Side-chain swaps in a minibinder against a cyclophilin-like domain

The target was a cyclophilin-like domain-containing protein from Bacteroidota.

Target sequence: MIKQITLLGSILAFGIACEKSATLPNENIVVEEAPKDSISMKEDSIVVKVGNQSFTAALLNNETAKAFKALLPVTLKMTELNANEKYASLPKHLPISPIVPSRIQAGDLMMYGTNTLVLFYQPLLTTYSYTKLGSIIDPTKLAKAVGNADVTIHFDIK

Starting binder sequence: DDLSPEERKELRRIARRMRKRAERHVFSDNDTQFMNEQARKMEKPGGSVGDYELQRSYDFLDPYQ

Predicted structure:
């Protein structure tokens, strides 16, 4: 009761990404060489709709962003916080790899803990840990579109 | 009030501790503003915070993060 929060204190887990690794295959017997190295850096994108405005967000190539994309489409009533971010709970818990980003930019899309989606719409400094999913490519009109109150945001595959 | 007496007491305790920590240590202006605003909401009669704010408040107070 006093501690209603069971989801807690996720730590500075670090995304020590180990992207590279596959060296040359020995012979032509197993030909899984191309998909690993070339496409791991390819960004994916999604659509973020707020009222009459649509934004494109580029997603990072990480397990959390892949899991988030698999939930789409979703429509979230996002809660305003602190005049710089909107947040909502996701219907599922996602894998995470939290880091302290220190600097957040407008348009950054992140997870806090395993199920809170956060869309930042102003730049800020933070000491908190997030797992980055991606960011809106052109956030210039984002703050006006989302406004200073709770807002419904639609996330969908491009 | 939608919270139980124990939950209300706990929010009040969290708010007091956050205010003290925000005053004693150097944090970014944004993090300090966040903590003071959540403390105010927790102290307000009938006030509450969302799960994200509550989790961040607990994480703010945990010196082992």
């Amino acid at each position: 009761m006093i501690k209603q929060i069971t989801l807690l204190g996720s730590i500075l887990a670090f995304g020590i990404a180990c992207e590279k690794s596959a060296t040359l295959p020995n012979e032509n017997i197993v030909v899984e060489e191309a998909p690993k190295d070339s496409i791991s850096m390819k960004e994916d994108s999604i659509v973020v709709k707020v009222g009459n405005q649509s934004f494109t967000a580029a997603l990072l190539n990480n397990e959390t962003a892949k899991a988030f994309k698999a939930l789409l489409p979703v429509t979230l009533k996002m809660t305003e916080l602190n005049a710089n971010e909107k947040y909502a709970s996701l219907p599922k818990h996602l894998p995470i790899s939290p880091i302290v980003p220190s600097r957040i930019q407008a348009g950054d899309l992140m997870m806090y803990g395993t199920n809170t989606l956060v869309l930042f719409y102003q730049p800020l400094l933070t000491t908190y840990s997030y797992t980055k999913l991606g960011s809106i490519i052109d956030p210039t009109k984002l703050a006006k579109a989302v406004g200073n109150a709770d807002v419904t945001i639609h996330f969908d595959i491009k | 009030d939608d919270l139980s007496p124990e939950e209300r007491k706990e929010l009040r305790r969290i708010a007091r501790r956050m205010r003290k920590r925000a005053e004693r240590h150097v944090f970014s202006d944004n993090d300090t503003q966040f903590m003071n605003e959540q403390a105010r909401k927790m102290e307000k009669p009938g006030g509450s915070v969302g799960d994200y704010e509550l989790q961040r408040s607990y994480d703010f107070l945990d010196p082992y993060q």

All structures and binding effects described here were computed, and none was measured.

The first design carried p.Phe60Leu in the binder's third helix, where Phe60 had only grazed target Tyr128. With this swap, predicted binding went down, and the starting binder was kept. Leucine still grazed Tyr128, but the binder shifted, gaining contacts with target Asn82 and Tyr128 while losing hydrogen bonds to the backbone of Leu125 and Thr127. The cost may have come from that repositioning, since little changed at residue 60 itself.

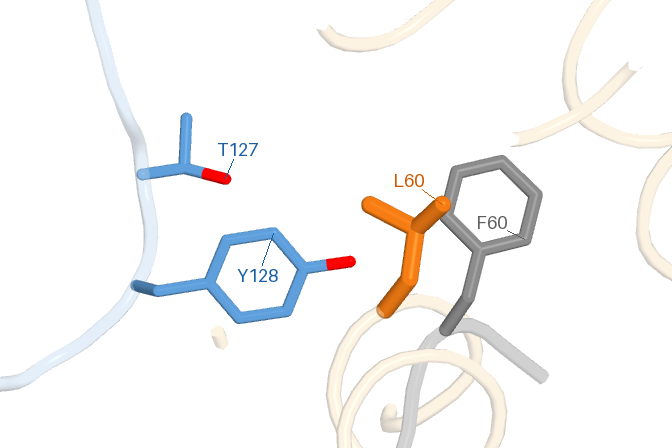
The p.Phe60Leu swap near target Thr127 and Tyr128, with the old side chain in gray, the new one in orange and target residues in blue. Each close-up shows one of several predicted models, with close polar atoms joined by dashes; a bond that most other predictions lack is treated as absent in the text.

The next design made p.Pro63His, also in the third helix, where the proline had no lasting contact with the target. Against the starting binder, the variant was predicted to bind tighter, and it became the best design so far. His63 rested against target Thr127 and the pose moved. Binder Asp31, Arg56 and the Phe34 backbone gained hydrogen bonds to target Tyr128, Tyr130 and Asn82 respectively, while the backbone bonds to Leu125 and Thr127 were lost. A ring able to reach Thr127 probably helped, as may the removal of a proline from a helix.

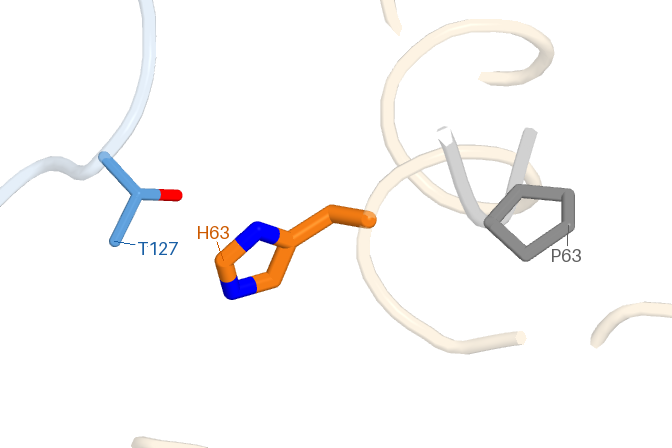
The p.Pro63His swap beside target Thr127, with the old binder overlaid on the new pose.

In the second helix, p.Lys41Arg replaced a lysine that had brushed target Glu80. Binding was expected to decrease relative to the best design so far, so Lys41 stayed. Arginine kept the positive charge but made no steady target contact, although binder Gln33 gained a hydrogen bond to target Asn82. These small changes did not clearly explain the decline.

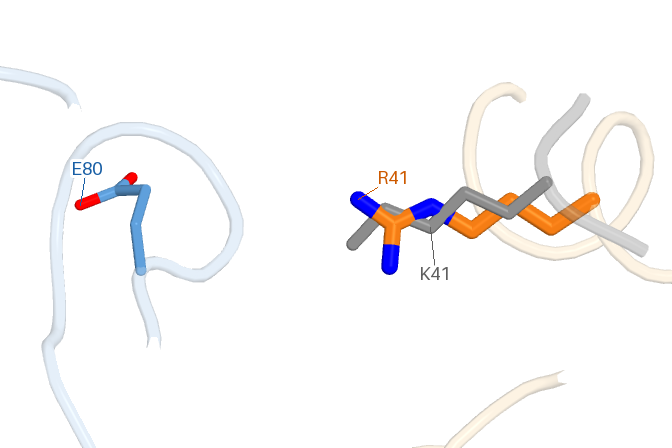
The p.Lys41Arg swap near target Glu80.

The swap p.Ala39Val enlarged a second-helix residue that had no regular contact with the target. Predicted binding went up, and this became the best design so far, carrying both His63 and Val39. Valine made no steady target contact either. Its extra bulk may have settled the binder's own packing, but the interface offered no explanation.

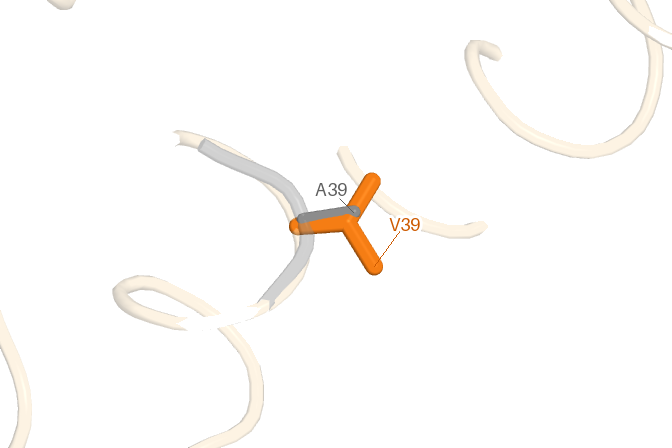
The p.Ala39Val swap, with no target residue close enough to draw.

In the first helix, p.Glu23Arg reversed the charge of a residue that had not engaged the target. The variant and the best design so far were predicted to bind about equally, and Glu23 was retained. Arginine also stayed clear of the target, which probably explained why either charge was tolerated.

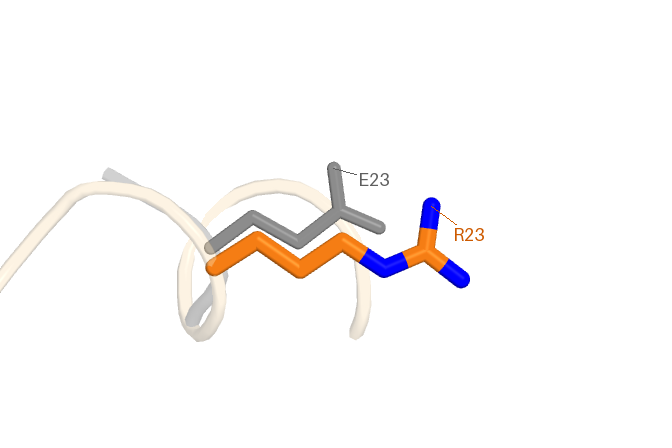
The p.Glu23Arg swap, with the old binder overlaid on the new pose and no target residue within drawing range.

Another first-helix swap, p.Lys9Arg, changed a lysine with no lasting target contact. Binding was expected to stay level, and the swap was not adopted. Arg9 found no partner on the target, as suited a like-for-like change away from the interface. The backbone of binder Asn30 lost a hydrogen bond to target Asn82 at no evident cost.

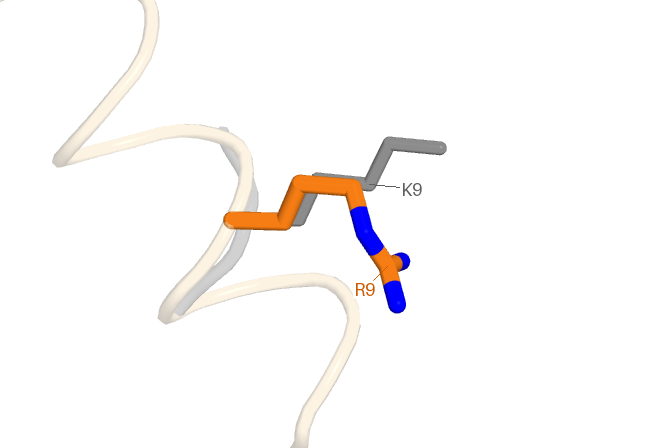
The p.Lys9Arg swap, with no target residue near enough to show.

Back in the third helix, p.Asp59Phe replaced an aspartate that had hydrogen-bonded to target Tyr112 and leaned on Tyr128. Predicted binding stayed about where it was, so Asp59 remained. Phenylalanine kept the Tyr128 contact but could not form the hydrogen bond. Binder Tyr52 gained contact with target Tyr130 and the Arg56 backbone bonded to Tyr128, while Asp31 let go of Tyr128 and Asn30 lost its backbone bond to Asn82. Gains and losses may have roughly cancelled.

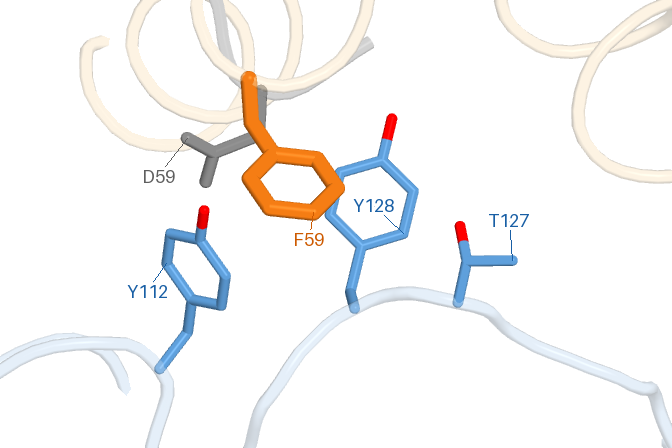
The p.Asp59Phe swap among target Tyr112, Thr127 and Tyr128.

The following design carried p.Arg56Ala. From the third helix, Arg56 had formed a salt bridge with target Glu85, lain against Tyr112 and Tyr128, and hydrogen-bonded to Tyr130. The variant was predicted to bind far more weakly than the best design so far and was dropped. It could not be placed reliably on the target. A methyl group offers neither the charge to pair with Glu85 nor the length to lie along the tyrosines, and both losses probably mattered.

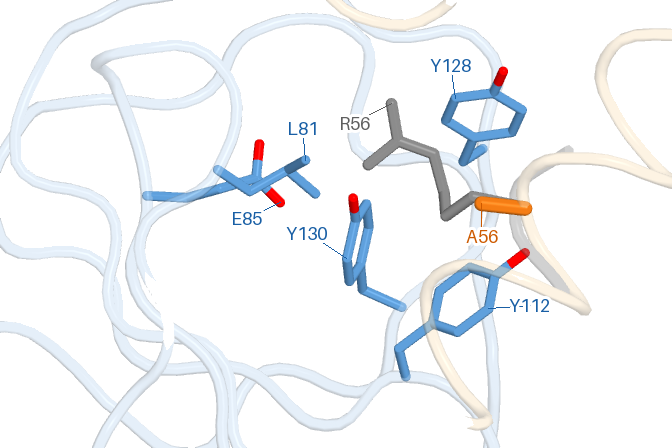
The p.Arg56Ala swap with target Leu81, Glu85, Tyr112, Tyr128 and Tyr130.

With p.Asp59Arg, a positive side chain replaced the aspartate that had touched target Tyr112 and Tyr128. Binding was expected to remain level with the best design so far, which was kept. Arg59 lay against Tyr128 without bonding to Tyr112. Binder Tyr52 and Arg56 gained the same contacts as with phenylalanine, while Asn30 and Asp31 lost hydrogen bonds to target Asn82 and Tyr128. Neither the negative charge nor the Tyr112 bond seemed essential here.

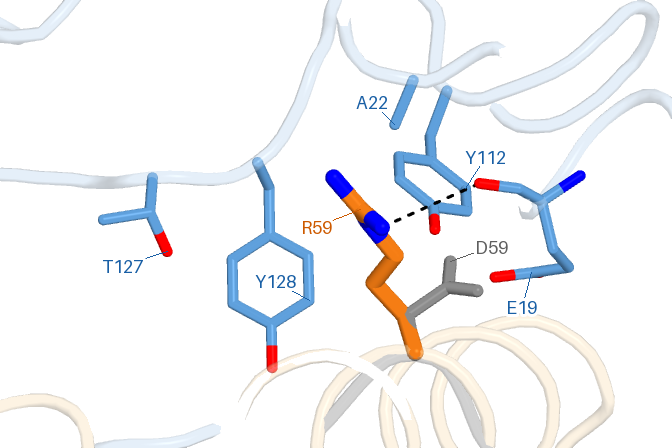
The p.Asp59Arg swap with target Glu19, Ala22, Tyr112, Thr127 and Tyr128, with the old binder overlaid on the new pose.

The swap p.Phe60Asp put a short acid in place of the ring that had skimmed target Tyr128. Predicted binding fell sharply, and Phe60 stayed. No dependable pose emerged. So light a target contact hardly accounted for the loss. The hydrophobic side chain may instead have supported the binder's fold or its seating, a role that aspartate, charged and a poor helix former, would fill badly.

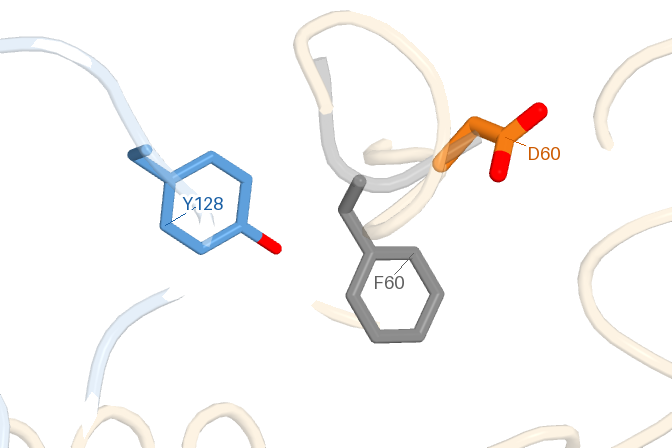
The p.Phe60Asp swap near target Tyr128, with the variant overlaid on the earlier design's pose.

Next, p.His63Tyr exchanged the ring resting on target Thr127 for a larger one. The two designs were predicted to bind about the same, and His63 was kept. Tyrosine rested on Thr127 too, suggesting that this loop residue offered a surface for either ring and did not require histidine's particular chemistry.

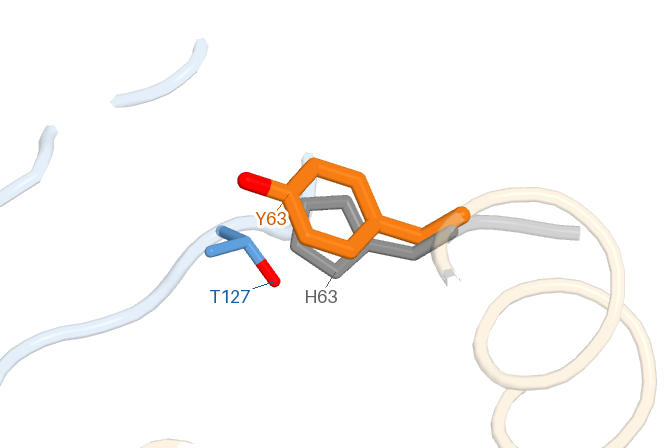
The p.His63Tyr swap beside target Thr127.

The swap p.Tyr52Gln changed a third-helix residue that had nestled among target Leu81, Glu85, Tyr87, Tyr112, Thr116 and Val118 and hydrogen-bonded to Glu85 and Tyr130. Binding was expected to decrease greatly relative to the best design so far, and the swap was discarded. The variant's position on the target was uncertain. Glutamine can form hydrogen bonds, but it probably could not replace a broad ring that covered these strand residues while holding a hydroxyl toward polar partners.

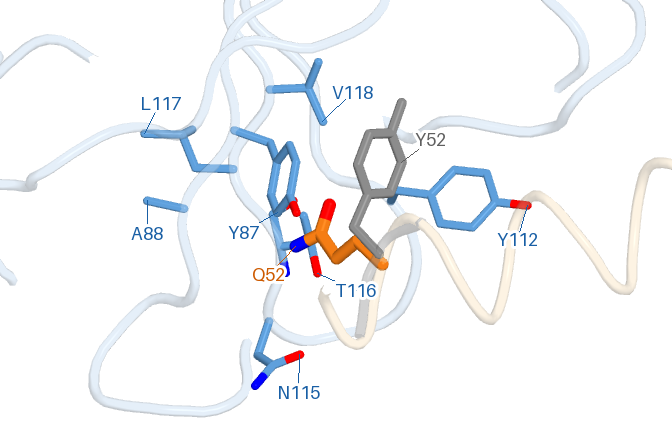
The p.Tyr52Gln swap with target Tyr87, Ala88, Tyr112, Asn115, Thr116, Leu117 and Val118, with the variant overlaid on the earlier design's pose.

One residue along, p.Glu53Leu replaced a glutamate that had lain against target Leu81 and Tyr87 and hydrogen-bonded to the latter. Predicted binding dropped steeply, so Glu53 remained. The modelling did not settle on a trustworthy complex. Leucine might have seemed suited to those neighbours, but it cannot accept a hydrogen bond from the Tyr87 hydroxyl, and its branched shape may have fitted poorly.

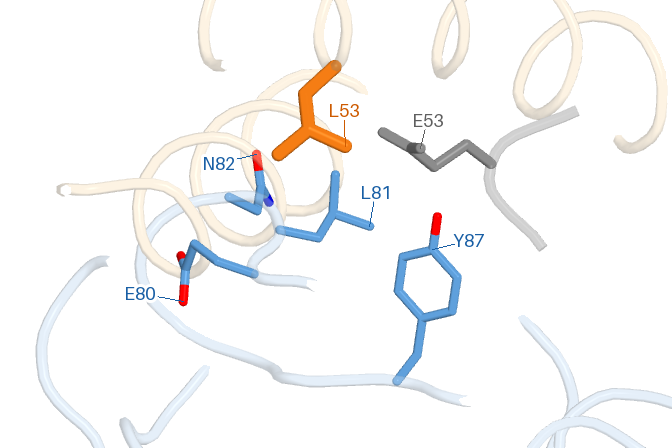
The p.Glu53Leu swap with target Glu80, Leu81, Asn82 and Tyr87, with the variant overlaid on the earlier design's pose.

The swap p.Phe60Leu was then made in the binder carrying His63 and Val39, where Phe60 still only grazed target Tyr128. The variant was predicted to bind about as well as the best design so far and was not taken forward. Leucine again grazed Tyr128, and the pose again shifted. Its earlier penalty thus seemed to depend on the rest of the binder, while the contrast with aspartate suggested that hydrophobic character mattered more than the ring.

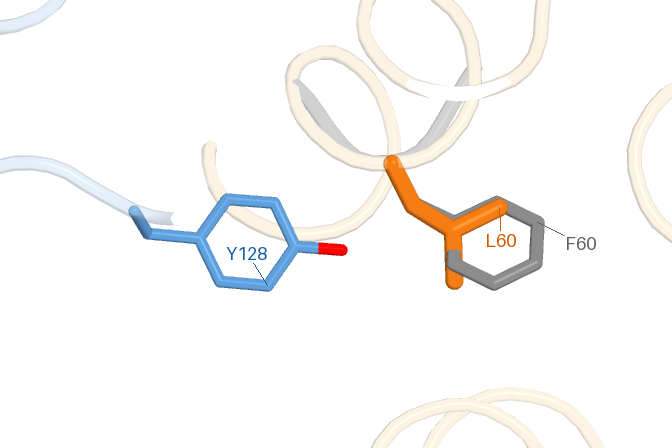
The p.Phe60Leu swap near target Tyr128, with the old binder overlaid on the new pose.

In the second helix, p.Phe34Ser replaced a residue whose ring had pressed against target Leu81 and whose backbone had hydrogen-bonded to Asn82. Binding was expected to weaken greatly, and Phe34 was retained. No convincing placement was found for the variant. Serine could in principle keep the backbone bond, so the likelier cause was the loss of a large nonpolar surface over Leu81.

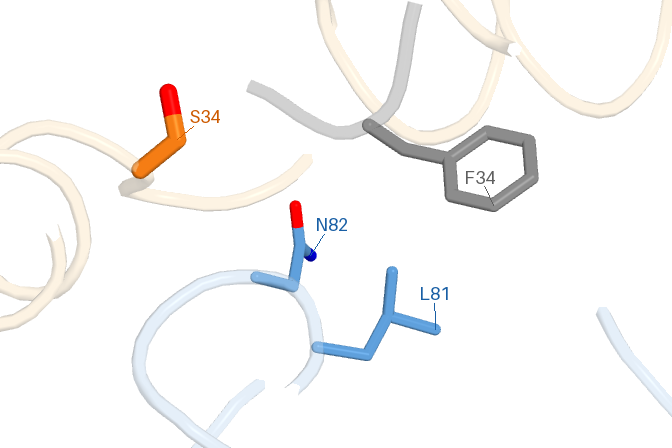
The p.Phe34Ser swap near target Leu81 and Asn82, with the variant overlaid on the earlier design's pose.

The swap p.Asp59Tyr again replaced the aspartate that had bonded to target Tyr112 and touched Tyr128. Predicted binding went down, leaving the best design so far unchanged. Tyr59 lay against Tyr128 and traded the Tyr112 bond for one to the Thr127 backbone. The binder's Arg56 backbone bonded to Tyr128, while Asp31 lost its hold on that residue. Phenylalanine had caused similar losses without penalty, so the added hydroxyl may have been awkward to accommodate, though the contacts did not establish this.

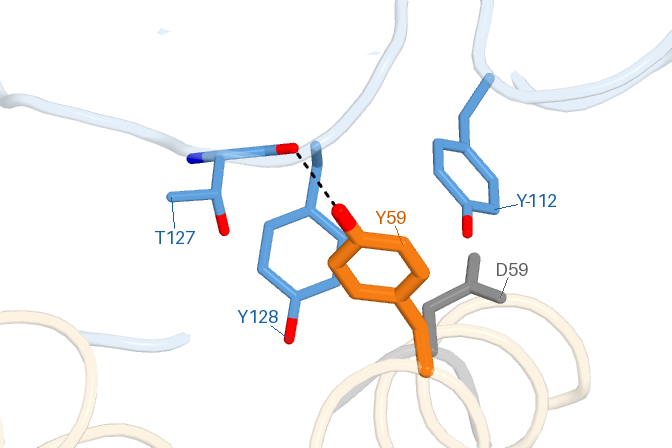
The p.Asp59Tyr swap among target Tyr112, Thr127 and Tyr128.

The best design overall carried p.Pro63His and p.Ala39Val. It was predicted to bind far better than the starting binder, with a confidently modelled interface.

Final binder sequence: DDLSPEERKELRRIARRMRKRAERHVFSDNDTQFMNEQVRKMEKPGGSVGDYELQRSYDFLDHYQ

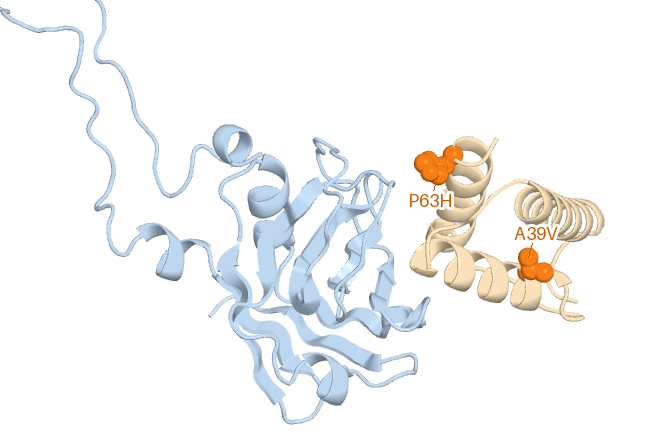
The whole final complex, with the target in pale blue, the binder in pale orange and the side chains that differ from the start as orange spheres.

The predictions favored an interface carried by binder positions 34, 52, 53 and 56. They favored a large hydrophobic residue at 34 over target Leu81, and a tyrosine at 52 covering the strands and bonding to Glu85 and Tyr130. Position 53 was best served by a hydrogen-bond acceptor for Tyr87, and 56 by a long, positive side chain pairing with Glu85 beside Tyr112 and Tyr128. Only one replacement was tested at each, so these requirements remained inferences.

Around that core, the predictions favored histidine or tyrosine at 63 against target Thr127, a hydrophobic residue at 60, and valine over alanine at 39. Position 59 accepted aspartate, phenylalanine or arginine, and 9 and 23 tolerated arginine. They weighed against shrinking the side chains at 34, 52 or 56, removing the polar tip at 53, and placing aspartate at 60, tyrosine at 59 or arginine at 41.